Antibody variants against a Paraburkholderia DUF4431 domain-containing protein

The target is a DUF4431 domain-containing protein from Paraburkholderia: MKQTGLFLLLAASAVTAQAQSCPHGSPVRVTGDVPAAISYDMFTRLYPLKADVLARMAAAQQVTMIHDGTVLCTIDDDGVPSPDAVLVAGPQGRMNYWLSRAAVQPLRQ

The starting antibody Fv, its heavy (H:) and light (L:) chains each numbered sequentially, is: VH: EVQLVESGGGLVQPGGSLRLSCAASGFTLNTGPINWVRQAPGKGLEWVSWILLKIDYTEYADSVKGRFTISRDNAKNSLSLQMNSLRDEDTAVYYCARFITKDMPDEEDVWGQGTTVTVSS VL: DIQMTQSPSSVSASVGDRVTITCRASQGISDYLAWYQQKPGKAPKFLIYAASNLDSGVPSRFSGSGSGTDFTLTISSLQPEDFATYYCLQDNDLLVTFGGGTKVEIK

This is the structural model for those sequences.
Amino acid sequence: MKQTGLFLLLAASAVTAQAQSCPHGSPVRVTGDVPAAISYDMFTRLYPLKADVLARMAAAQQVTMIHDGTVLCTIDDDGVPSPDAVLVAGPQGRMNYWLSRAAVQPLRQ
Amino acid sequence: EVQLVESGGGLVQPGGSLRLSCAASGFTLNTGPINWVRQAPGKGLEWVSWILLKIDYTEYADSVKGRFTISRDNAKNSLSLQMNSLRDEDTAVYYCARFITKDMPDEEDVWGQGTTVTVSS
Amino acid sequence: DIQMTQSPSSVSASVGDRVTITCRASQGISDYLAWYQQKPGKAPKFLIYAASNLDSGVPSRFSGSGSGTDFTLTISSLQPEDFATYYCLQDNDLLVTFGGGTKVEIK
Repeated sequence: MKQTGLFLLLAASAVTAQAQSCPHGSPVRVTGDVPAAISYDMFTRLYPLKADVLARMAAAQQVTMIHDGTVLCTIDDDGVPSPDAVLVAGPQGRMNYWLSRAAVQPLRQ
Repeated sequence: EVQLVESGGGLVQPGGSLRLSCAASGFTLNTGPINWVRQAPGKGLEWVSWILLKIDYTEYADSVKGRFTISRDNAKNSLSLQMNSLRDEDTAVYYCARFITKDMPDEEDVWGQGTTVTVSS
Repeated sequence: DIQMTQSPSSVSASVGDRVTITCRASQGISDYLAWYQQKPGKAPKFLIYAASNLDSGVPSRFSGSGSGTDFTLTISSLQPEDFATYYCLQDNDLLVTFGGGTKVEIK
């Protein structure tokens, strides 16, 4: 079964990334389990979240789960003065994801 | 043909635990959300929880958050509802179900026959 | 949470009567509303998705309408097999909510 999110969760839950280890961008902590989209276009169709839209997009591999407490590095945002979305580097660093800005807390220091 | 079958219901004391199972045949559970819905004697339907197995995403009704956990039963095309800290008001018939939805209209609506949980008072 | 208020809670009707059941959502849910039928001792049976789309095999005497916050299920000419409890369901957000149900009884 392709539960890549579960496997990544165990690695990320170590919560050792209190350090500012982002070579670019800033570290953020995800609050709550949050779906994240593979592109901004998919993010705009995913949010605000609806159960059946989430299910359809997950089946199409357009979204993934990022679990509570995961620390990720920001890359960009949606370019407006009060952003609704942030782009983060994925836990493995191979894929980037868009997720709700409300779902992340900046890590200071 | 598609089918869902619940099992694991029974009599339990308040504060106790019980684990329900939901097994699918004729389709794979990871194709869309699977729900637990309960119905207390003489009462209406109450949604309990759903899981989207593809990405391991779960949601719970406020009345059961922190006490109930929905999860995959490994390798058997089934899922479980772990119920802890049971209360008298958790007495109900428990159904697992896949709903037809606007964004997945080609899925079949599938409900099990239900399994009865009685929390002794 | 989105709350669904279903009315009436019960109705007594005769075969051939027109029966109307309503659901009101506490906030806009577009057309993310389904209707279910349940007979005693049985699991619910699906009737309508997206407010107005009848499931395959559902008799044409059933119809659904509405969008936003106000929705209606109509049975144009009640049949003996239609005596049951009817529920609306919304799935516009991550939490699913059922209406309180409407019991349709023989007069």

Every structure and binding outcome here comes from prediction, and nothing has been measured.

1. What happens with isoleucine in place of H:Tyr57 and serine in place of H:Thr101? The variant scores below the start, which remains the working design. These positions lie in CDR-H2 and CDR-H3, but neither antibody is placed reliably on the target, so contacts cannot explain the result.

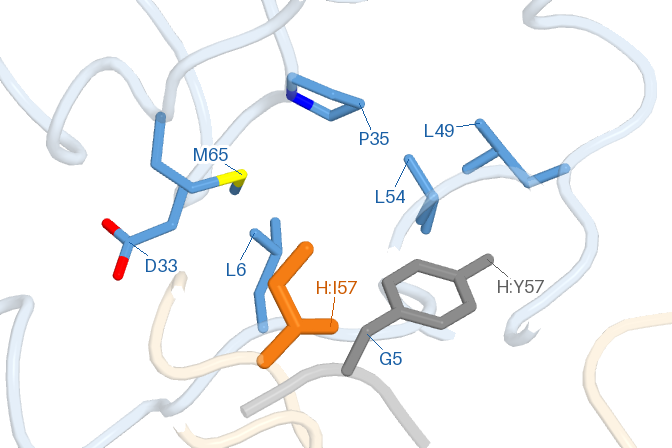
Isoleucine (orange) in place of H:Tyr57 (gray), with target residues including Pro35, Leu54 and Met65 in blue. Throughout, dashed lines are the polar contacts of just the one model drawn; the text goes by what most predictions agree on, which may be fewer bonds.

2. How does tyrosine in place of L:Asn92, in CDR-L3, fare? It is predicted to diminish binding. A small amide becomes a large aromatic ring, but there is no dependable model of what either touches.

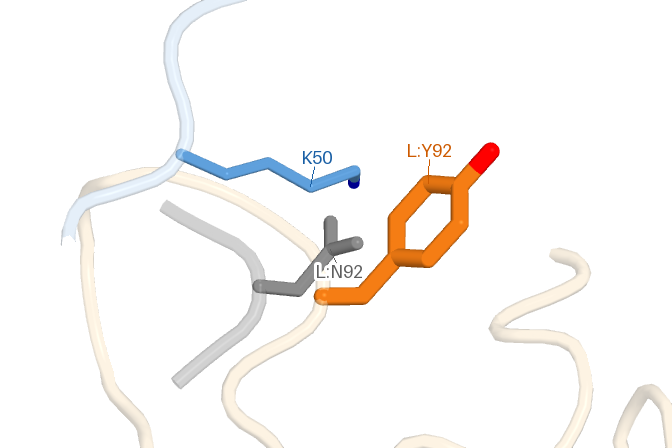
Tyrosine in place of L:Asn92, with target Lys50.

3. And next door, tyrosine in place of L:Asp93? The modelled interaction gets weaker. The loop loses a negative charge and gains bulk, though the uncertain placement leaves the cause open.

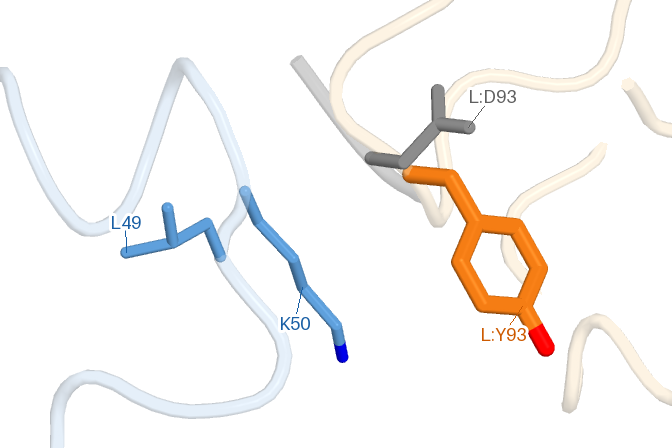
Tyrosine in place of L:Asp93, with target Leu49 and Lys50.

4. What does isoleucine in place of H:Pro33 do in CDR-H1? It scores above the start and gives a new working design. The antibody now takes a definite position, with H:Ile33 against Ala51 and Ala55 of a target helix. Alanines one turn apart offer a low, nonpolar surface that a branched hydrocarbon plausibly covers better than proline does.

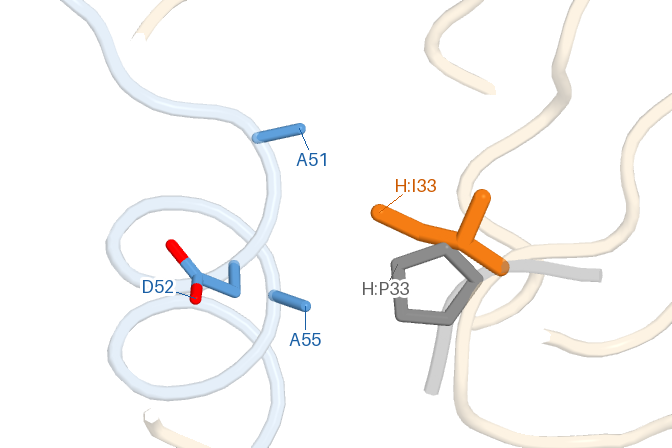
Isoleucine in place of H:Pro33, with target Ala51, Asp52 and Ala55.

5. With H:Ile33 carried forward, what follows from phenylalanine in place of H:Leu52 and lysine in place of H:Tyr57? The pair is predicted to destabilize the complex greatly. H:Leu52 normally rests on target Leu54 and Ala55, and H:Tyr57 on Val34, Pro35, Leu54 and Met65. The variant has no trustworthy placement. Extra bulk or a charge could disturb this greasy patch, but the round cannot separate them.

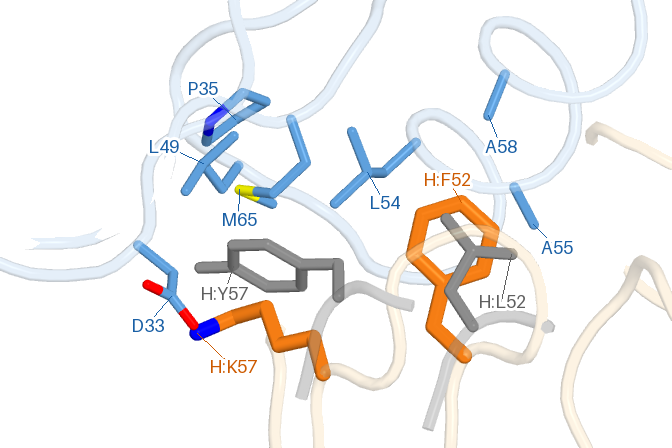
Phenylalanine in place of H:Leu52 and lysine in place of H:Tyr57, with target Pro35, Leu54, Ala55 and Met65.

6. What if two neighbours trade side chains, with tyrosine in place of H:Asp56 and aspartate in place of H:Tyr57? This is expected to be a much weaker binder, and its position becomes uncertain. H:Asp56 only grazes target Met65, so the trade probably moves the ring to the margin while pointing a carboxylate at the nonpolar patch.

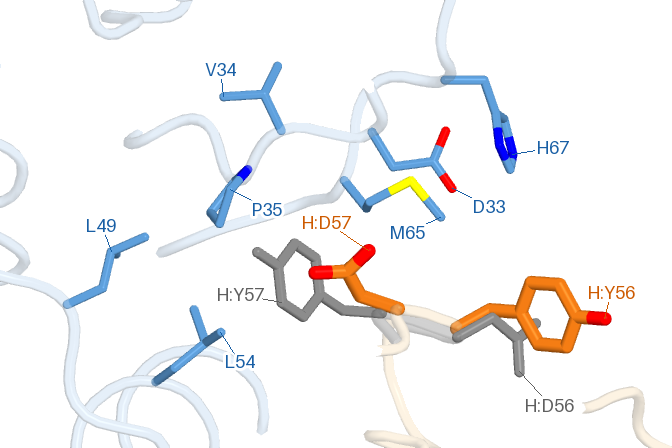
Tyrosine in place of H:Asp56 and aspartate in place of H:Tyr57, laid onto the earlier design's pose, with target Pro35, Leu54 and Met65.

7. Does valine in place of H:Ile55 matter? The modelled interaction is essentially unchanged, and isoleucine stays. One carbon shorter, valine keeps the target's strand residues Thr64 and Met65 but loses Ala58. Meanwhile H:Tyr57 exchanges target Pro35 for Asp33, and L:Tyr32 reaches target Lys50, so gains and losses may cancel.

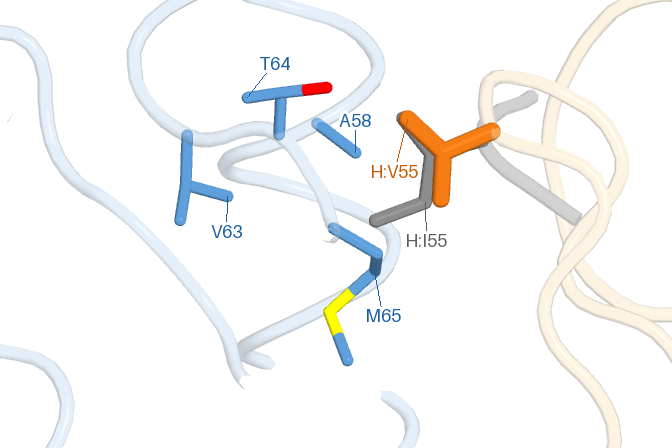
Valine in place of H:Ile55, with target Ala58, Val63, Thor64 and Met65.

8. How about tryptophan in place of L:Asp93? It scores far below the working design. The aspartate merely brushes target Leu49, Lys50 and Ala51, and the variant cannot be positioned with confidence. Such light contacts do not explain so large a loss; perhaps aspartate helps shape CDR-L3.

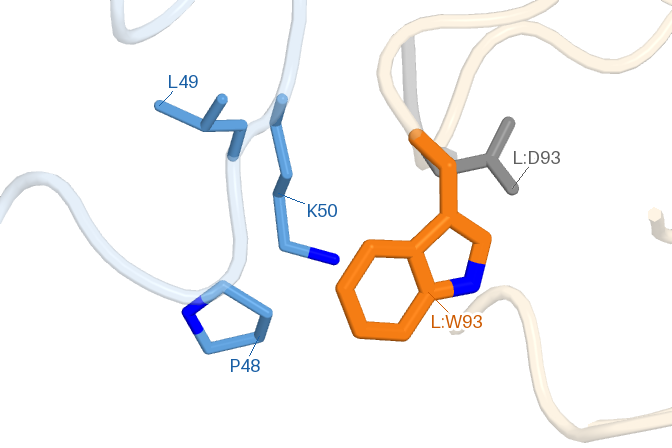
Tryptophan in place of L:Asp93, laid onto the earlier design's pose, with target Pro48, Leu49 and Lys50.

9. What comes of phenylalanine in place of H:Tyr57 together with leucine in place of L:Asp93? The modelled interaction gets much weaker, and no reliable arrangement remains. One replacement removes a hydroxyl at the target's nonpolar patch, the other a charge near its Lys50. This round alone cannot assign the blame.

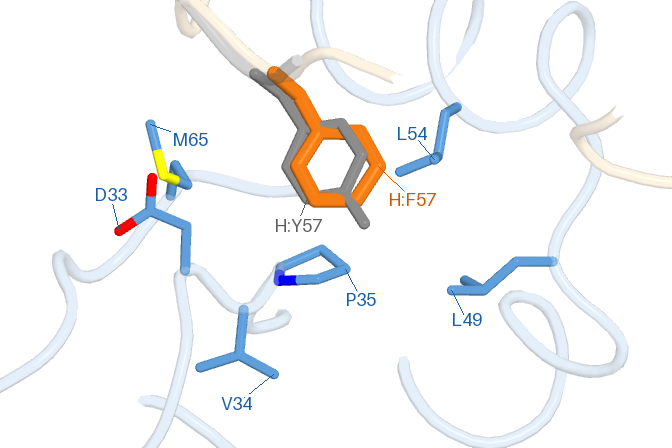
Phenylalanine in place of H:Tyr57, with target Val34, Pro35, Leu54 and Met65.

10. What, then, does phenylalanine in place of H:Tyr57 do alone? It scores about level with the working design, which is retained. The ring keeps target Leu54 and Met65 and meets Asp33 instead of Val34 and Pro35, while L:Tyr32 picks up target Lys50. The hydroxyl seems dispensable, which points to the L:Asp93 replacement as the likely problem in round 9.

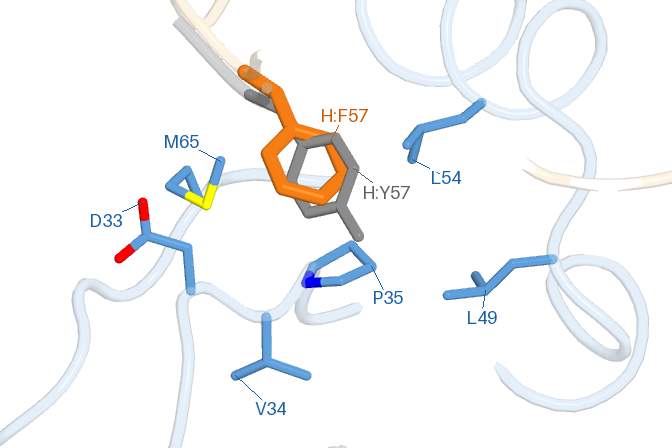
Phenylalanine in place of H:Tyr57, with target Asp33, Leu54 and Met65.

11. Where does phenylalanine in place of L:Leu94 lead? It is predicted to diminish binding sharply. Leucine lies against the target's loop residues Leu49 and Lys50, whereas the variant finds no settled position. Both side chains are hydrophobic, so size or shape is the likelier cause.

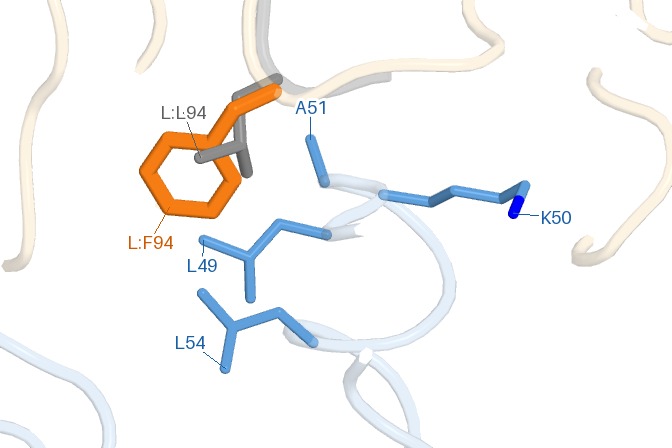
Phenylalanine in place of L:Leu94, with target Leu49, Lys50, Ala51 and Leu54.

12. Back in CDR-H2, what is the effect of tyrosine in place of H:Lys54? A far weaker binder is expected. Lysine leans on Ala58 of the target helix, and the variant's contacts cannot be read reliably. A flexible chain may fit where a rigid ring cannot, or the positive charge may matter.

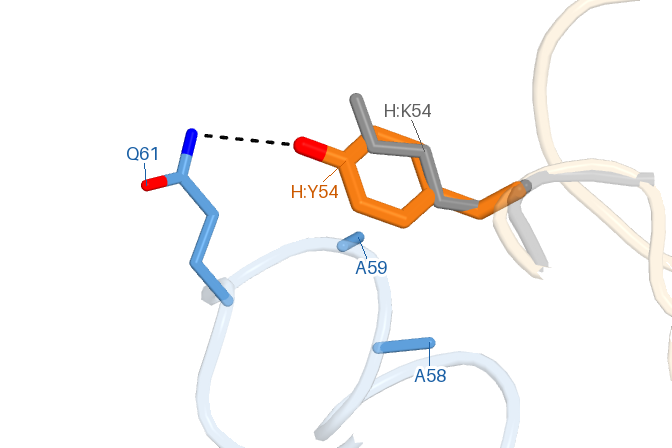
Tyrosine in place of H:Lys54, with target Ala58, Ala59 and Gln61.

13. How does the complex respond to glutamine in place of H:Leu52? The replacement is predicted to destabilize it severely, leaving no convincing placement. Glutamine is about leucine's size, but the side chains of target Leu54 and Ala55 offer its amide no hydrogen-bond partner. This site appears to favor an aliphatic residue.

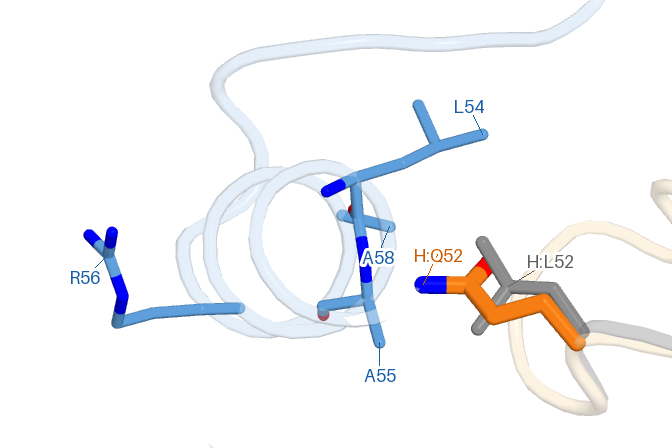
Glutamine in place of H:Leu52, laid onto the earlier design's pose, with target Leu54, Ala55, Arg56 and Ala58.

14. What changes with leucine in place of H:Tyr57? Predicted binding holds roughly steady, so tyrosine stays. Leucine touches target Asp33 and Met65, giving up Val34, Pro35 and Leu54. Elsewhere, H:Thr31 meets target Ala59, H:Thr101 hydrogen-bonds to Asp52 and H:Asp103 reaches Val53, which may compensate. An aromatic ring is apparently optional here.

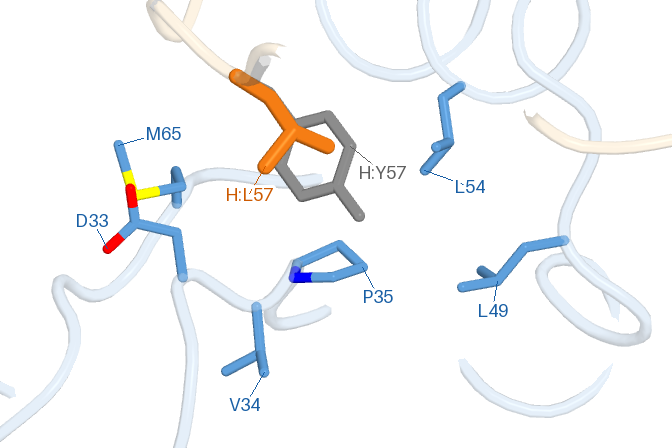
Leucine in place of H:Tyr57, with target Asp33, Pro35, Leu54 and Met65.

15. How does tyrosine in place of L:Asp93 behave now that H:Ile33 is present? It scores below the working design, as in round 3. Faint contacts with target Leu49, Lys50 and Ala51 give way to an uncertain placement. Every replacement tried here is larger and uncharged, so either aspartate's size or its charge could be what counts.

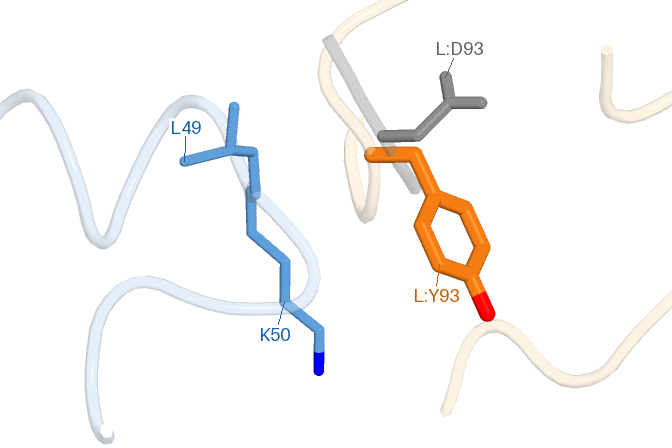
Tyrosine in place of L:Asp93, with target Leu49 and Lys50.

16. In CDR-H3, what does leucine in place of H:Thr101 bring? It is predicted to boost binding greatly and joins the working design. Threonine hardly reaches target Asp52, whereas leucine sits against it. H:Met104 also gains target Ala55, and L:Tyr32 gains Lys50. Leucine cannot pair with a charge, so the benefit probably comes from a closer fit along the helix.

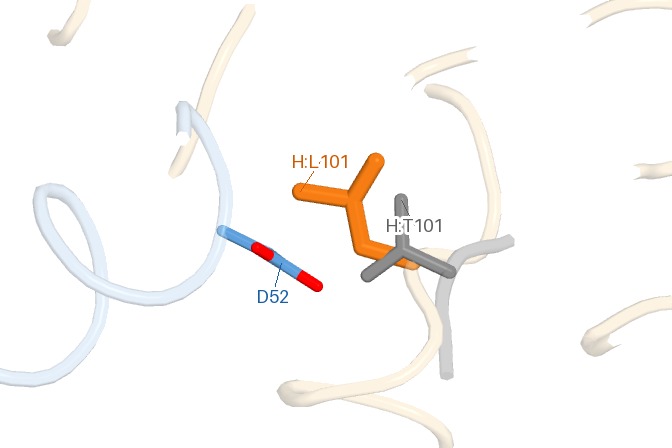
Leucine in place of H:Thr101, with target Asp52.

17. What happens on adding tyrosine in place of L:Asn92 and phenylalanine in place of L:Val96? The modelled interaction gets stronger, and both are kept. The asparagine's hydrogen bonds to target Lys50, including one involving backbone, give way to tyrosine lying against that lysine. Phenylalanine reaches target Ala51, where valine has no lasting contact, and H:Met104 adds target Asp52. Broader packing may outweigh the lost bonds, but neither replacement earns sole credit: the tyrosine alone scores below the start in round 2, in a different background.

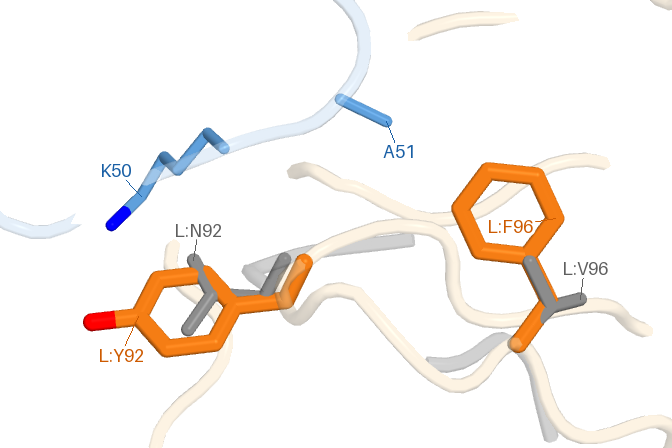
Tyrosine in place of L:Asn92 and phenylalanine in place of L:Val96, with target Lys50 and Ala51.

The best design overall carries H:Ile33, H:Leu101, L:Tyr92 and L:Phe96. It has a confidently modelled interface and is expected to be a far stronger binder than the start: VH: EVQLVESGGGLVQPGGSLRLSCAASGFTLNTGIINWVRQAPGKGLEWVSWILLKIDYTEYADSVKGRFTISRDNAKNSLSLQMNSLRDEDTAVYYCARFILKDMPDEEDVWGQGTTVTVSS VL: DIQMTQSPSSVSASVGDRVTITCRASQGISDYLAWYQQKPGKAPKFLIYAASNLDSGVPSRFSGSGSGTDFTLTISSLQPEDFATYYCLQDYDLLFTFGGGTKVEIK

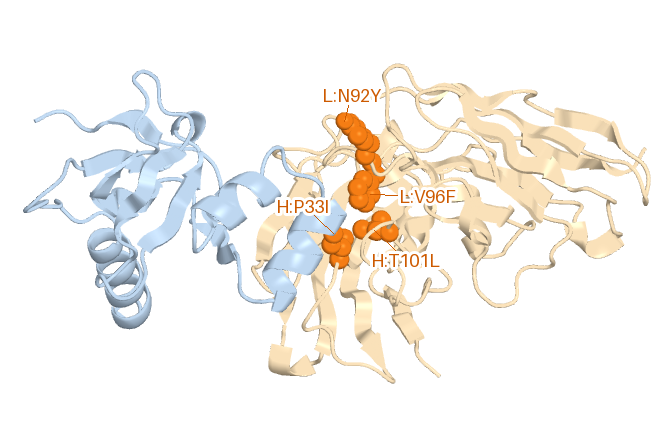
The final complex, with the target in pale blue, the binder in pale orange and side chains that differ from the start as orange spheres.

What does this target want from a binder? The predictions favor close, mostly nonpolar packing along its helix. H:Ile33, H:Trp50 and L:Phe96 cover target Ala51, while H:Ile33, H:Leu52 and H:Met104 cover Ala55, and H:Leu101 meets Asp52. H:Asp103 adds a salt bridge to target Arg56 and a backbone hydrogen bond to Asp52, despite the nearby like charge, though no round tests it.

Beside the helix, the predictions favor hydrophobic side chains against target Met65, with some freedom: valine can stand in for H:Ile55, and phenylalanine or leucine for H:Tyr57. At the target's loop, L:Tyr32, L:Tyr92 and L:Leu94 gather around Lys50.

They disfavor a polar replacement for H:Leu52, aromatic rings in place of H:Lys54 or L:Leu94, and large uncharged residues in place of L:Asp93. A charge in place of H:Tyr57 also looks best avoided, although that evidence comes only from paired replacements.